Side-chain edits in an antibody Fv modelled against ClpS

The starting design was an antibody Fv whose loops sat across helices and neighbouring loops of the ATP-dependent Clp protease adapter protein ClpS from Acinetobacter baylyi. Nothing here was measured experimentally; all structures and binding effects were computational predictions.

Target: MGDSQSDEPEGDIAVQTAPPELKRPPLYAVVLLNDDYTPMDFVIEILQQYFALNLDQATQVMLTVHYEGKGVAGVYPRDIAETKANQVNNYARSQGHPLLCQIEPKD

Starting design: VH: QVQLVQSGAEVKKPGASVKVSCKGSGYTFTASLIHWVRQAPGQRLEWIGEILPVGSFTKYNQKFKGRVTLTVDISASTAYMELSSLRSEDTAVYYCARIGFGNKSTIWGQGTLVTVSS VL: DVVMTQSPLSLPVTPGEPASISCRSSQSLLRLNGNSNLNWYLQKPGQSPQLLIYGASKRGSGVPDRFSGSGSGTDFTLKISRVEAEDVGVYYCMQLSLDTGTFGQGTKVEIK

The predicted pose of the binder on its target:
């Protein structure tokens, strides 16, 4: 169990330091960006494999990327979102595709 | 070389159906969308609908919904458009088009004339 | 329904001169990435349509650089910097979205 919300003022020492607020972790959207070369079936494969979307859901996200220029594959805490973006980018490059996956703050 | 080759011209009577084929070659058939467009004599191009071969996902222009069916045979790399309850105003050249991700790589078939007359 | 309006509908040209065609959409074509979802096609006499411009300003594969597109949102322009005899035909603008696709009326370009 991490001590990231310690009541000891950390790194950070002050008598009147406000206690850590209990907040939901900030959420990040994992987005795919359109390009002119990546095969559509590969984009669908990525969405199913890395974001657990079923075929209908993955198809809708892929078409949003195609027609709107970007689409949200999923929403996660930062560390998970970064891991998924890295996995997707690494896999796409290993298959010779320029597909770009990034994270954005949800808000 | 990427090509789309369509079936030959058809002559039909009102009330009949027609099925136009569109065979793709030179690319991975599941990598892109197939769109269908028609052009009546002297008229503008008109979008009919699209099909994604993966999962046979379809979207139709509401004008044709209920009369048009788009299908694919992935093993034959062929898309089909079937239009039923034909009317004289359905006389047109029917085109298929392959559209890749991002729209840059767009290729059209040669067109299929469908004539509807008594 | 999105209505696409082109002008002029007929454009006689002299080879070597520039040409310009206008297209207006009844609704904004801006996408989430800030680009506009507007394509231009050329249909040469007796031929299938061919893609010239996608995303309002990007040239399709194999399209000569004398063709350029501009505009955003609702107002778009196709320019041919120097018309060649092989450029005759009907030019169409088109929007294609998640919902539907719509062509303009076409602009017939012909040698005068």
């Amino acid at each position: 169990m991490g001590d990231s919300q310690s009541d000891e003022p950390e790194g950070d020492i002050a008598v009147q330091t406000a206690p850590p607020e209990l907040k939901r972790p900030p959420l990040y959207a994992v987005v795919l960006l359109n390009d002119d070369y990546t095969p559509m079936d590969f984009v669908i494969e990525i969405l199913q494999q890395y974001f657990a979307l079923n075929l209908d859901q993955a198809t809708q996200v892929m078409l949003t990327v195609h027609y709107e220029g970007k689409g949200v594959a999923g929403v996660y805490p930062r560390d998970i979102a970064e891991t998924k973006a890295n996995q997707v980018n690494n896999y796409a490059r290993s298959q010779g595709h320029p597909l770009l996956c990034q994270i954005e703050p949800k808000d | 070389q990427v090509q789309l080759v369509q079936s030959g011209a058809e002559v039909k009577k009102p009330g009949a159906s027609v099925k136009v084929s569109c065979k793709g070659s030179g690319y991975t058939f599941t990598a892109s969308l197939i769109h269908w467009v028609r052009q009546a004599p002297g008229q503008r191009l008109e979008w009919i609908g699209e099909i994604l071969p993966v999962g046979s996902f379809t979207k139709y222009n509401q004008k044709f919904k209920g009369r048009v069916t788009l299908t694919v045979d992935i093993s034959a790399s062929t898309a089909y458009m079937e239009l039923s309850s034909l009317r004289s105003e359905d006389t047109a050249v029917y085109y298929c088009a392959r559209i890749g991700f991002g729209n840059k790589s767009t290729i059209w078939g040669q067109g299929t004339l469908v004539t509807v007359s008594s | 329904d999105v209505v696409m309006t082109q002008s002029p509908l007929s454009l006689p040209v002299t080879p070597g001169e520039p040409a310009s065609i206008s297209c207006r959409s009844s609704q904004s074509l801006l996408r989430l990435n800030g680009n506009s979802n507007l394509n231009w096609y050329l249909q040469k006499p007796g031929q299938s349509p061919q893609l010239l411009i996608y995303g309002a300003s990007k040239r399709g594969s194999g399209v000569p650089d004398r063709f350029s597109g501009s505009g955003s949102g609702t107002d778009f322009t196709l320019k041919i910097s120097r018309v060649e005899a092989e450029d005759v035909g009907v030019y169409y603008c088109m929007q294609l979205s998640l919902d539907t696709g719509t062509f303009g009326q076409g602009t017939k370009v012909e040698i005068k």

H: and L: mark the binder's heavy and light chains, and unprefixed residues belong to the target. Numbering is sequential along each chain.

H:Phe101 in CDR-H3 lay in a pocket lined by residues including Met40, Val43, Met62, Val65 and His66. H:Leu33 and H:Leu52 also covered Met40, while H:Glu50, L:Leu96 and L:Leu98 gathered around Tyr67. CDR-L1 ran alongside Glu68.

Candidate 1 combined H:Thr30→Tyr and H:Leu33→Tyr in CDR-H1. The threonine had hydrogen-bonded to Asp41, and the leucine had rested against Met40 and Leu63. Versus the starting design, the pair was predicted to bind far worse. No reliable pose emerged, so there were no new contacts to trust. Crowding by one or both rings was a plausible cause.

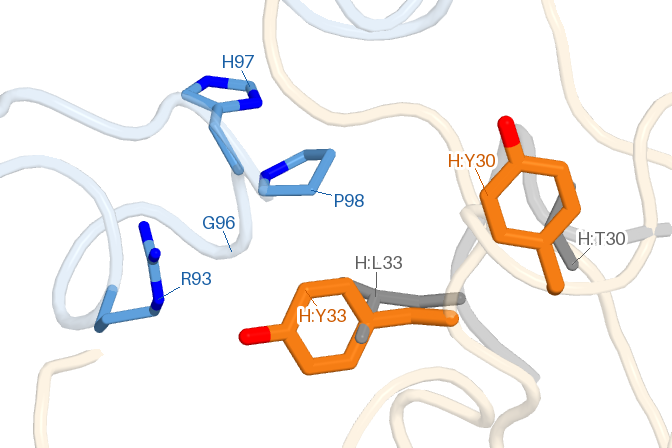
H:Leu33→Tyr and H:Thr30→Tyr near Arg93, Gly96, His97 and Pro98, with the old binder laid onto the new pose, old side chains gray, new ones orange and target residues blue. In every panel, a dashed line is a polar contact in that particular model; the discussion ignores those that don't recur across predictions.

Candidate 2 paired H:Asn103→Leu in CDR-H3 with L:Leu96→Trp in CDR-L3. The asparagine had grazed His66, and the leucine had contacted Tyr67. The computed verdict on this variant was detrimental. H:Leu103 packed against His66 and L:Trp96 stayed on Tyr67, but H:Leu52 lost Met62 and L:Leu98 lost Thr64. Accommodating the new side chains may have unsettled neighbouring packing.

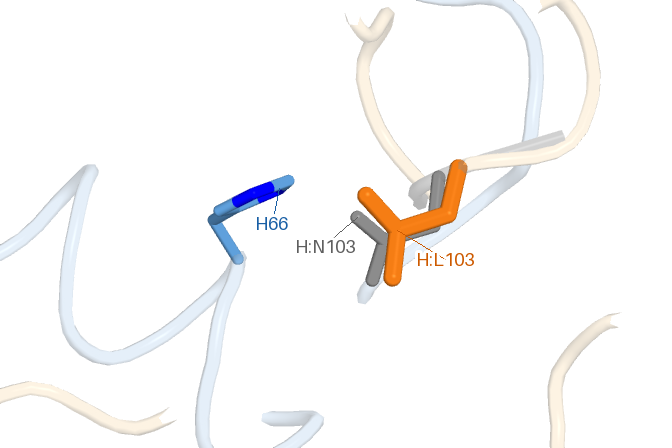
H:Asn103→Leu beside His66.

Candidate 3 carried H:Leu52→Phe in CDR-H2, H:Asn103→Gly and L:Leu32→Ala in CDR-L1. H:Leu52 had touched Met40 and Met62, H:Asn103 had skimmed His66, and L:Leu32 had packed and hydrogen-bonded with Glu68. With these edits present, the binder's hold was predicted to tighten, and this became the best design so far. H:Phe52 kept both methionines and added Ile44, while L:Ala32 retained a backbone bond to Glu68 and touched Lys70. Nearby, H:Val54 reached Leu55 and H:Gly102 made a backbone bond with Asp35. The ring probably filled the hydrophobic patch more completely, although its contribution was not isolated.

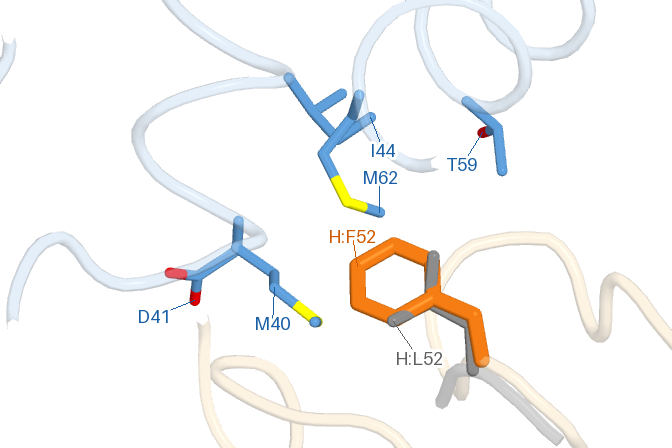
H:Leu52→Phe among Met40, Asp41, Ile44, Thr59 and Met62.

Candidate 4 made H:Ala31→Ser in CDR-H1 and L:Leu96→Asp. The alanine had touched Pro39 and shared a backbone hydrogen bond with Met40, and the leucine had lain against Tyr67. The predicted call was essentially no change in binding, and neither edit was kept. Both replacements preserved those contacts, although H:Glu50 lost its packing on Tyr67. A main-chain bond needs no particular side chain, which could explain the tolerance at H:31.

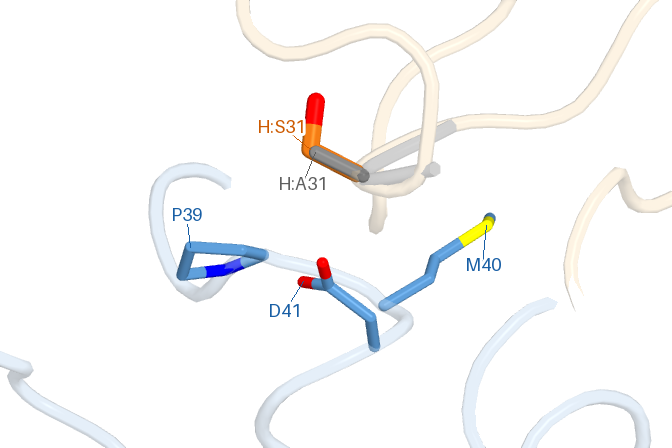
H:Ala31→Ser with Pro39, Met40 and Asp41.

Candidate 5 introduced H:Ser32→Trp in CDR-H1 and L:Asn33→Thr in CDR-L1. The serine had only brushed Met40, and the asparagine had contacted Gly69. Against the best design so far, it was predicted to bind worse. The tryptophan covered Pro39 and Met40 and the threonine kept Gly69, but H:Phe101 lost Asn34 and Asp35, and H:Thr30 lost its packing on Asp41. The added bulk may have displaced more useful contacts than it supplied.

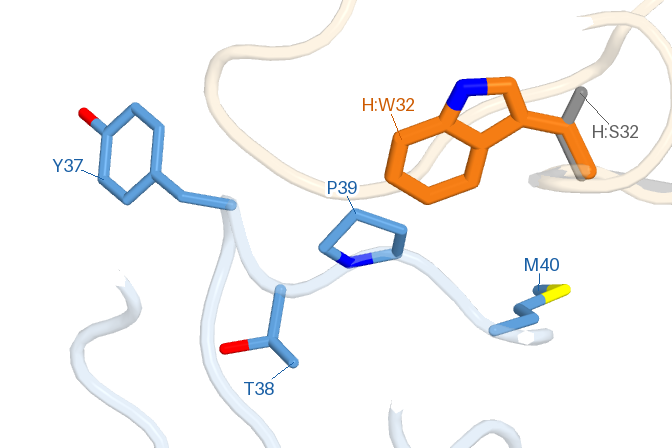
H:Ser32→Trp alongside Tyr37, Thr38, Pro39 and Met40.

Candidate 6 joined H:Gly55→Ser in CDR-H2 with H:Ser105→His in CDR-H3. The glycine had scarcely reached Leu55, and the serine had no consistent target partner. The modelled verdict was beneficial, and both edits were carried forward. H:Ser55 packed against Leu55 and Thr59 and hydrogen-bonded to Thr59, whereas H:His105 just grazed Asp36. A small hydroxyl-bearing side chain seemed well matched to that helical threonine, though the histidine may also have helped.

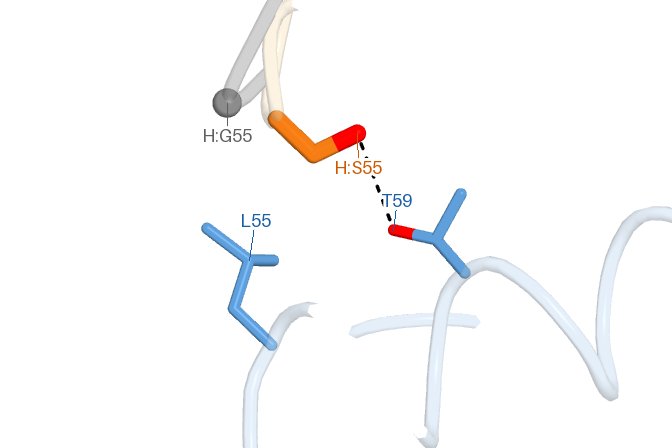
H:Gly55→Ser facing Leu55 and Thr59.

Candidate 7 comprised H:Ser55→Asn and H:Phe57→Ser in CDR-H2, plus the framework edit L:Tyr54→Asn. The serine had bonded to Thr59, the phenylalanine had covered Thr59, Gln60 and Leu63, and the tyrosine had bonded to Asp36. With all three in place, the grip was expected to stay about the same, and the set was not adopted. H:Asn55 hydrogen-bonded to both Asp56 and Thr59, while H:Ser57 and L:Asn54 kept only marginal contact. Either gains offset losses or the two rings had contributed little.

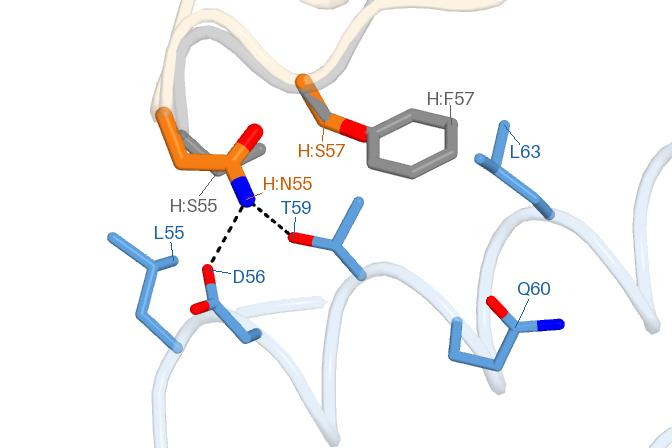
H:Ser55→Asn and H:Phe57→Ser along Leu55, Asp56, Thr59, Gln60 and Leu63.

Candidate 8 used H:Thr30→Asn and H:Phe57→Asn. The threonine had hydrogen-bonded to Asp41, and the ring had lain across Thr59, Gln60 and Leu63. Here the prediction was reduced binding. H:Asn30 still touched Asp41 but lacked the hydrogen bond, while H:Asn57 touched Thr59 and bonded to Gln60. Since candidate 7 had tolerated losing the ring, the missing Asp41 bond was the likelier, though unproven, explanation.

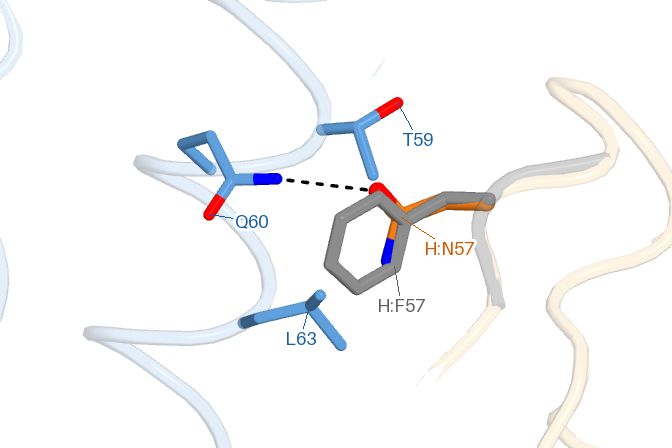
H:Phe57→Asn next to Thr59, Gln60 and Leu63.

Candidate 9 brought together H:Ala31→Gly, H:Phe57→Val and, in CDR-H3, H:Lys104→Arg. The alanine had engaged Pro39 and Met40, the phenylalanine had covered Thr59, Gln60 and Leu63, and the lysine had bonded to Tyr37. Compared with the best design so far, it was predicted to bind about equally well and was set aside. Glycine lost Pro39 but kept the Met40 backbone bond, valine touched only Thr59, and arginine lay against Asp36 and Tyr37 without the hydrogen bond. These losses were apparently minor or compensated elsewhere.

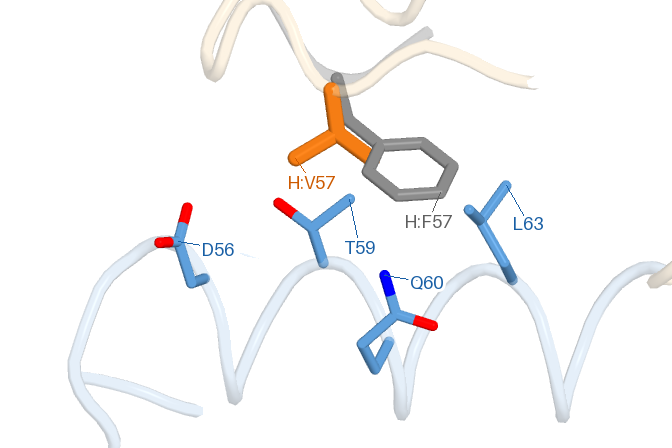
H:Phe57→Val with Asp56, Thr59, Gln60 and Leu63.

Candidate 10 contained H:Thr28→Ser and H:Ala31→Ser in CDR-H1, with H:Phe101→Leu. The threonine had skimmed Asp41, the alanine had met Pro39 and Met40, and in this comparison the phenylalanine's only clear contact was Thr38. The computed verdict was inconsequential, so the edits were dropped. Both serines reproduced the old contacts, and H:Leu101 packed against His66. Another hydrophobic residue could seemingly stand in for the ring, but the contacts did not explain why.

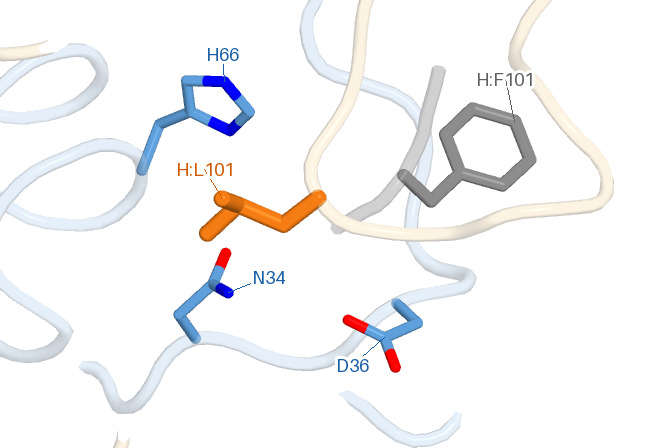
H:Phe101→Leu near Asn34, Asp36 and His66, with the old binder laid onto the new pose.

Candidate 11 combined H:Ser32→Tyr, H:Ser55→Trp and, in CDR-L1, L:Arg31→Trp. H:Ser32 had brushed Met40, H:Ser55 had sat against Leu55 and Thr59, and the arginine had formed a salt bridge with Glu68. Given these edits, the hold was predicted to loosen greatly. The complex could not be placed with confidence. Three large aromatics may have crowded the interface while removing polar pairings, but no single edit could be blamed.

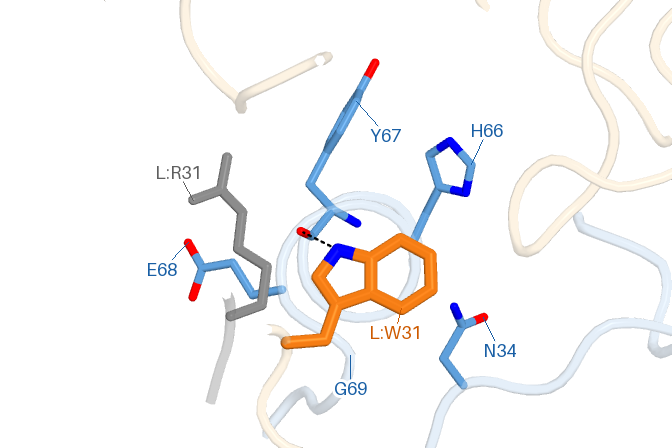
L:Arg31→Trp with Asn34, His66, Tyr67, Glu68 and Gly69.

Candidate 12 made H:Phe57→Ser, H:Gly100→Ala in CDR-H3 and L:Ala32→Leu, which restored the starting residue. The ring had covered Thr59, Gln60 and Leu63, while the glycine and alanine had only grazed His66 and Glu68, respectively. The predicted call was slightly enhanced binding, and all three edits were kept. L:Leu32 packed against Glu68 and hydrogen-bonded to it through its backbone. H:Ser57 lightly touched Thr59, and H:Ala100 brushed Met40 and His66. Renewed contact with Glu68 plausibly supplied the small gain, although it was not tested alone.

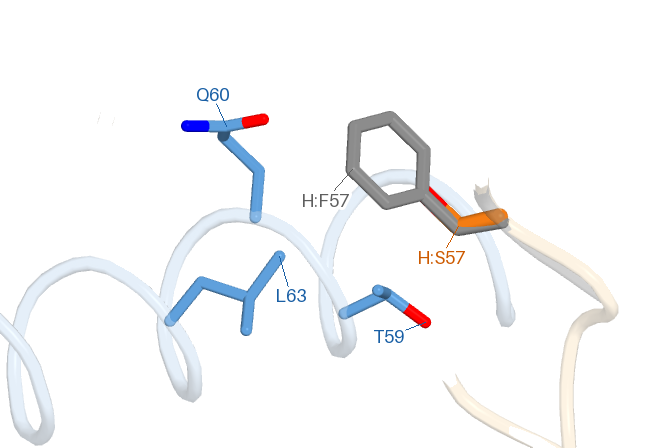
H:Phe57→Ser opposite Thr59, Gln60 and Leu63.

Candidate 13 paired H:Leu33→Thr with H:Phe52→Trp. The leucine had contacted Met40 and Leu63, and the phenylalanine Met40, Ile44 and Met62. Relative to the best design so far, modelled binding was far worse. The tryptophan added Asp41 and Thr59, but the threonine lost Leu63, and H:Phe101 lost Thr38, Met40 and Val43. A larger ring beside a shorter, more polar neighbour probably disturbed the whole hydrophobic cluster.

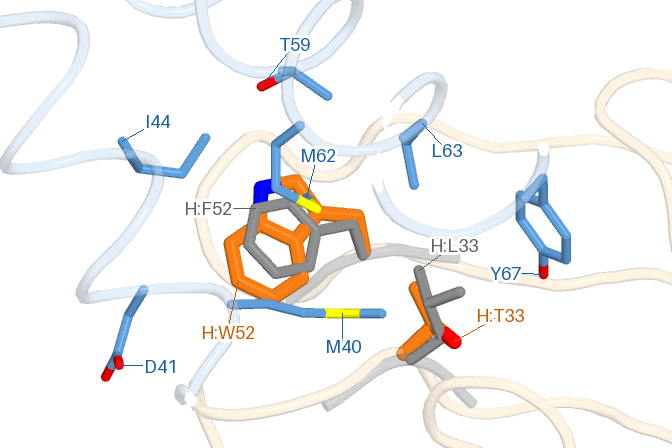
H:Phe52→Trp and H:Leu33→Thr around Met40, Ile44, Met62 and Leu63.

Candidate 14 carried H:Ala31→Gly, H:His105→Val and L:Leu32→Ser. The alanine had met Pro39 and Met40, the histidine by now touched Tyr37 and bonded to the Asp36 backbone, and the leucine had engaged Glu68. This variant was computed to be roughly neutral and was not retained. Glycine kept the Met40 bond, while valine and serine made no lasting contact. New hydrogen bonds from L:Asn33 and L:Asn37 to the backbones of Glu68 and Tyr67, respectively, may have compensated.

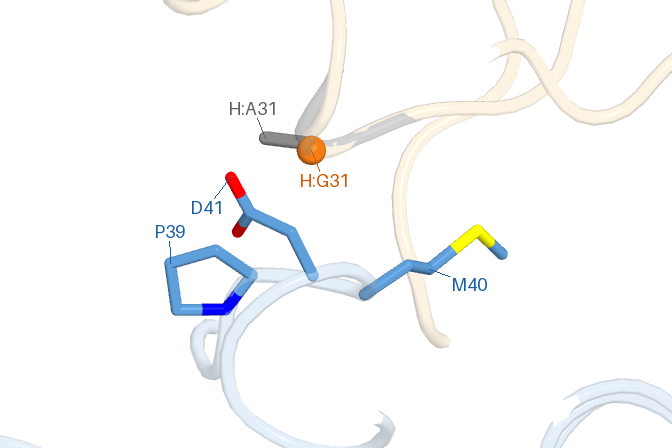
H:Ala31→Gly beside Pro39, Met40 and Asp41.

Candidate 15 introduced H:Glu50→Leu in CDR-H2 and L:Ser97→Met in CDR-L3. The glutamate had packed and hydrogen-bonded with Tyr67, which the serine had only skimmed. With both edits present, the hold was expected to loosen sharply. No dependable pose was found. Leucine cannot accept a side-chain hydrogen bond from tyrosine, and methionine needs more room than serine, so either could have spoiled this site.

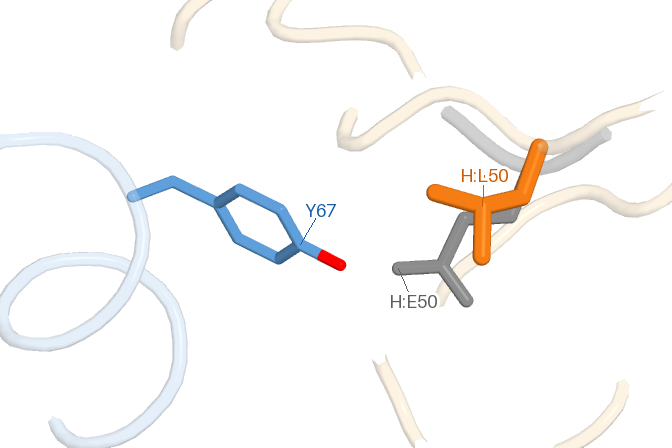
H:Glu50→Leu and Tyr67, with the old binder laid onto the new pose.

The overall best was candidate 12, which had a confidently modelled interface and was predicted to bind far better than the start. It carried H:Leu52→Phe, H:Gly55→Ser, H:Phe57→Ser, H:Gly100→Ala, H:Asn103→Gly and H:Ser105→His, with the light chain back at its starting sequence.

Final design: VH: QVQLVQSGAEVKKPGASVKVSCKGSGYTFTASLIHWVRQAPGQRLEWIGEIFPVSSSTKYNQKFKGRVTLTVDISASTAYMELSSLRSEDTAVYYCARIAFGGKHTIWGQGTLVTVSS VL: DVVMTQSPLSLPVTPGEPASISCRSSQSLLRLNGNSNLNWYLQKPGQSPQLLIYGASKRGSGVPDRFSGSGSGTDFTLKISRVEAEDVGVYYCMQLSLDTGTFGQGTKVEIK

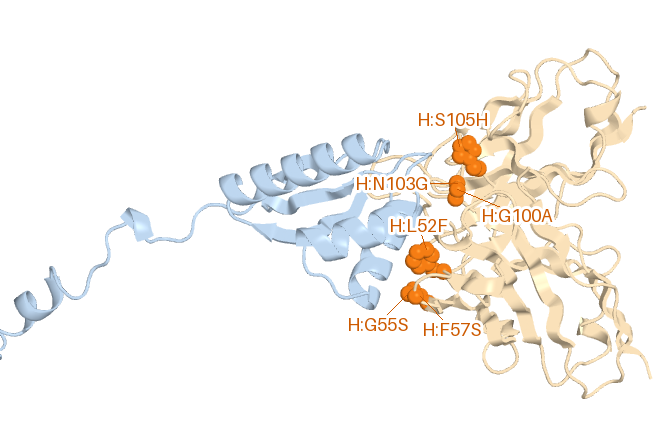
The whole final complex, with the target pale blue, the binder pale orange and side chains that differ from the start as orange spheres.

For this target, the predictions favored a closely fitted hydrophobic centre: leucine at H:33, phenylalanine at H:52 and phenylalanine at H:101 (where leucine was tolerated), together covering Met40, Val43, Ile44, Met62 and Leu63. Around it they favored hydrogen-bonding side chains, namely threonine at H:30 for Asp41, glutamate at H:50 for Tyr67, and serine or perhaps asparagine at H:55 for Thr59. The light chain completed the interface with L:Leu96 and L:Leu98 on Tyr67 and the CDR-L1 backbone along Glu68. Small residues sufficed at H:31, and H:57 needed no ring.

The predictions disfavored candidates that put large aromatics at H:30, H:32, H:33, H:55, L:31 or L:96, combined tryptophan at H:52 with a shortened H:33, or removed the hydrogen bonds from H:30 or H:50. Those edits all came in combinations, so the warnings are firmer for the sets than for any single position.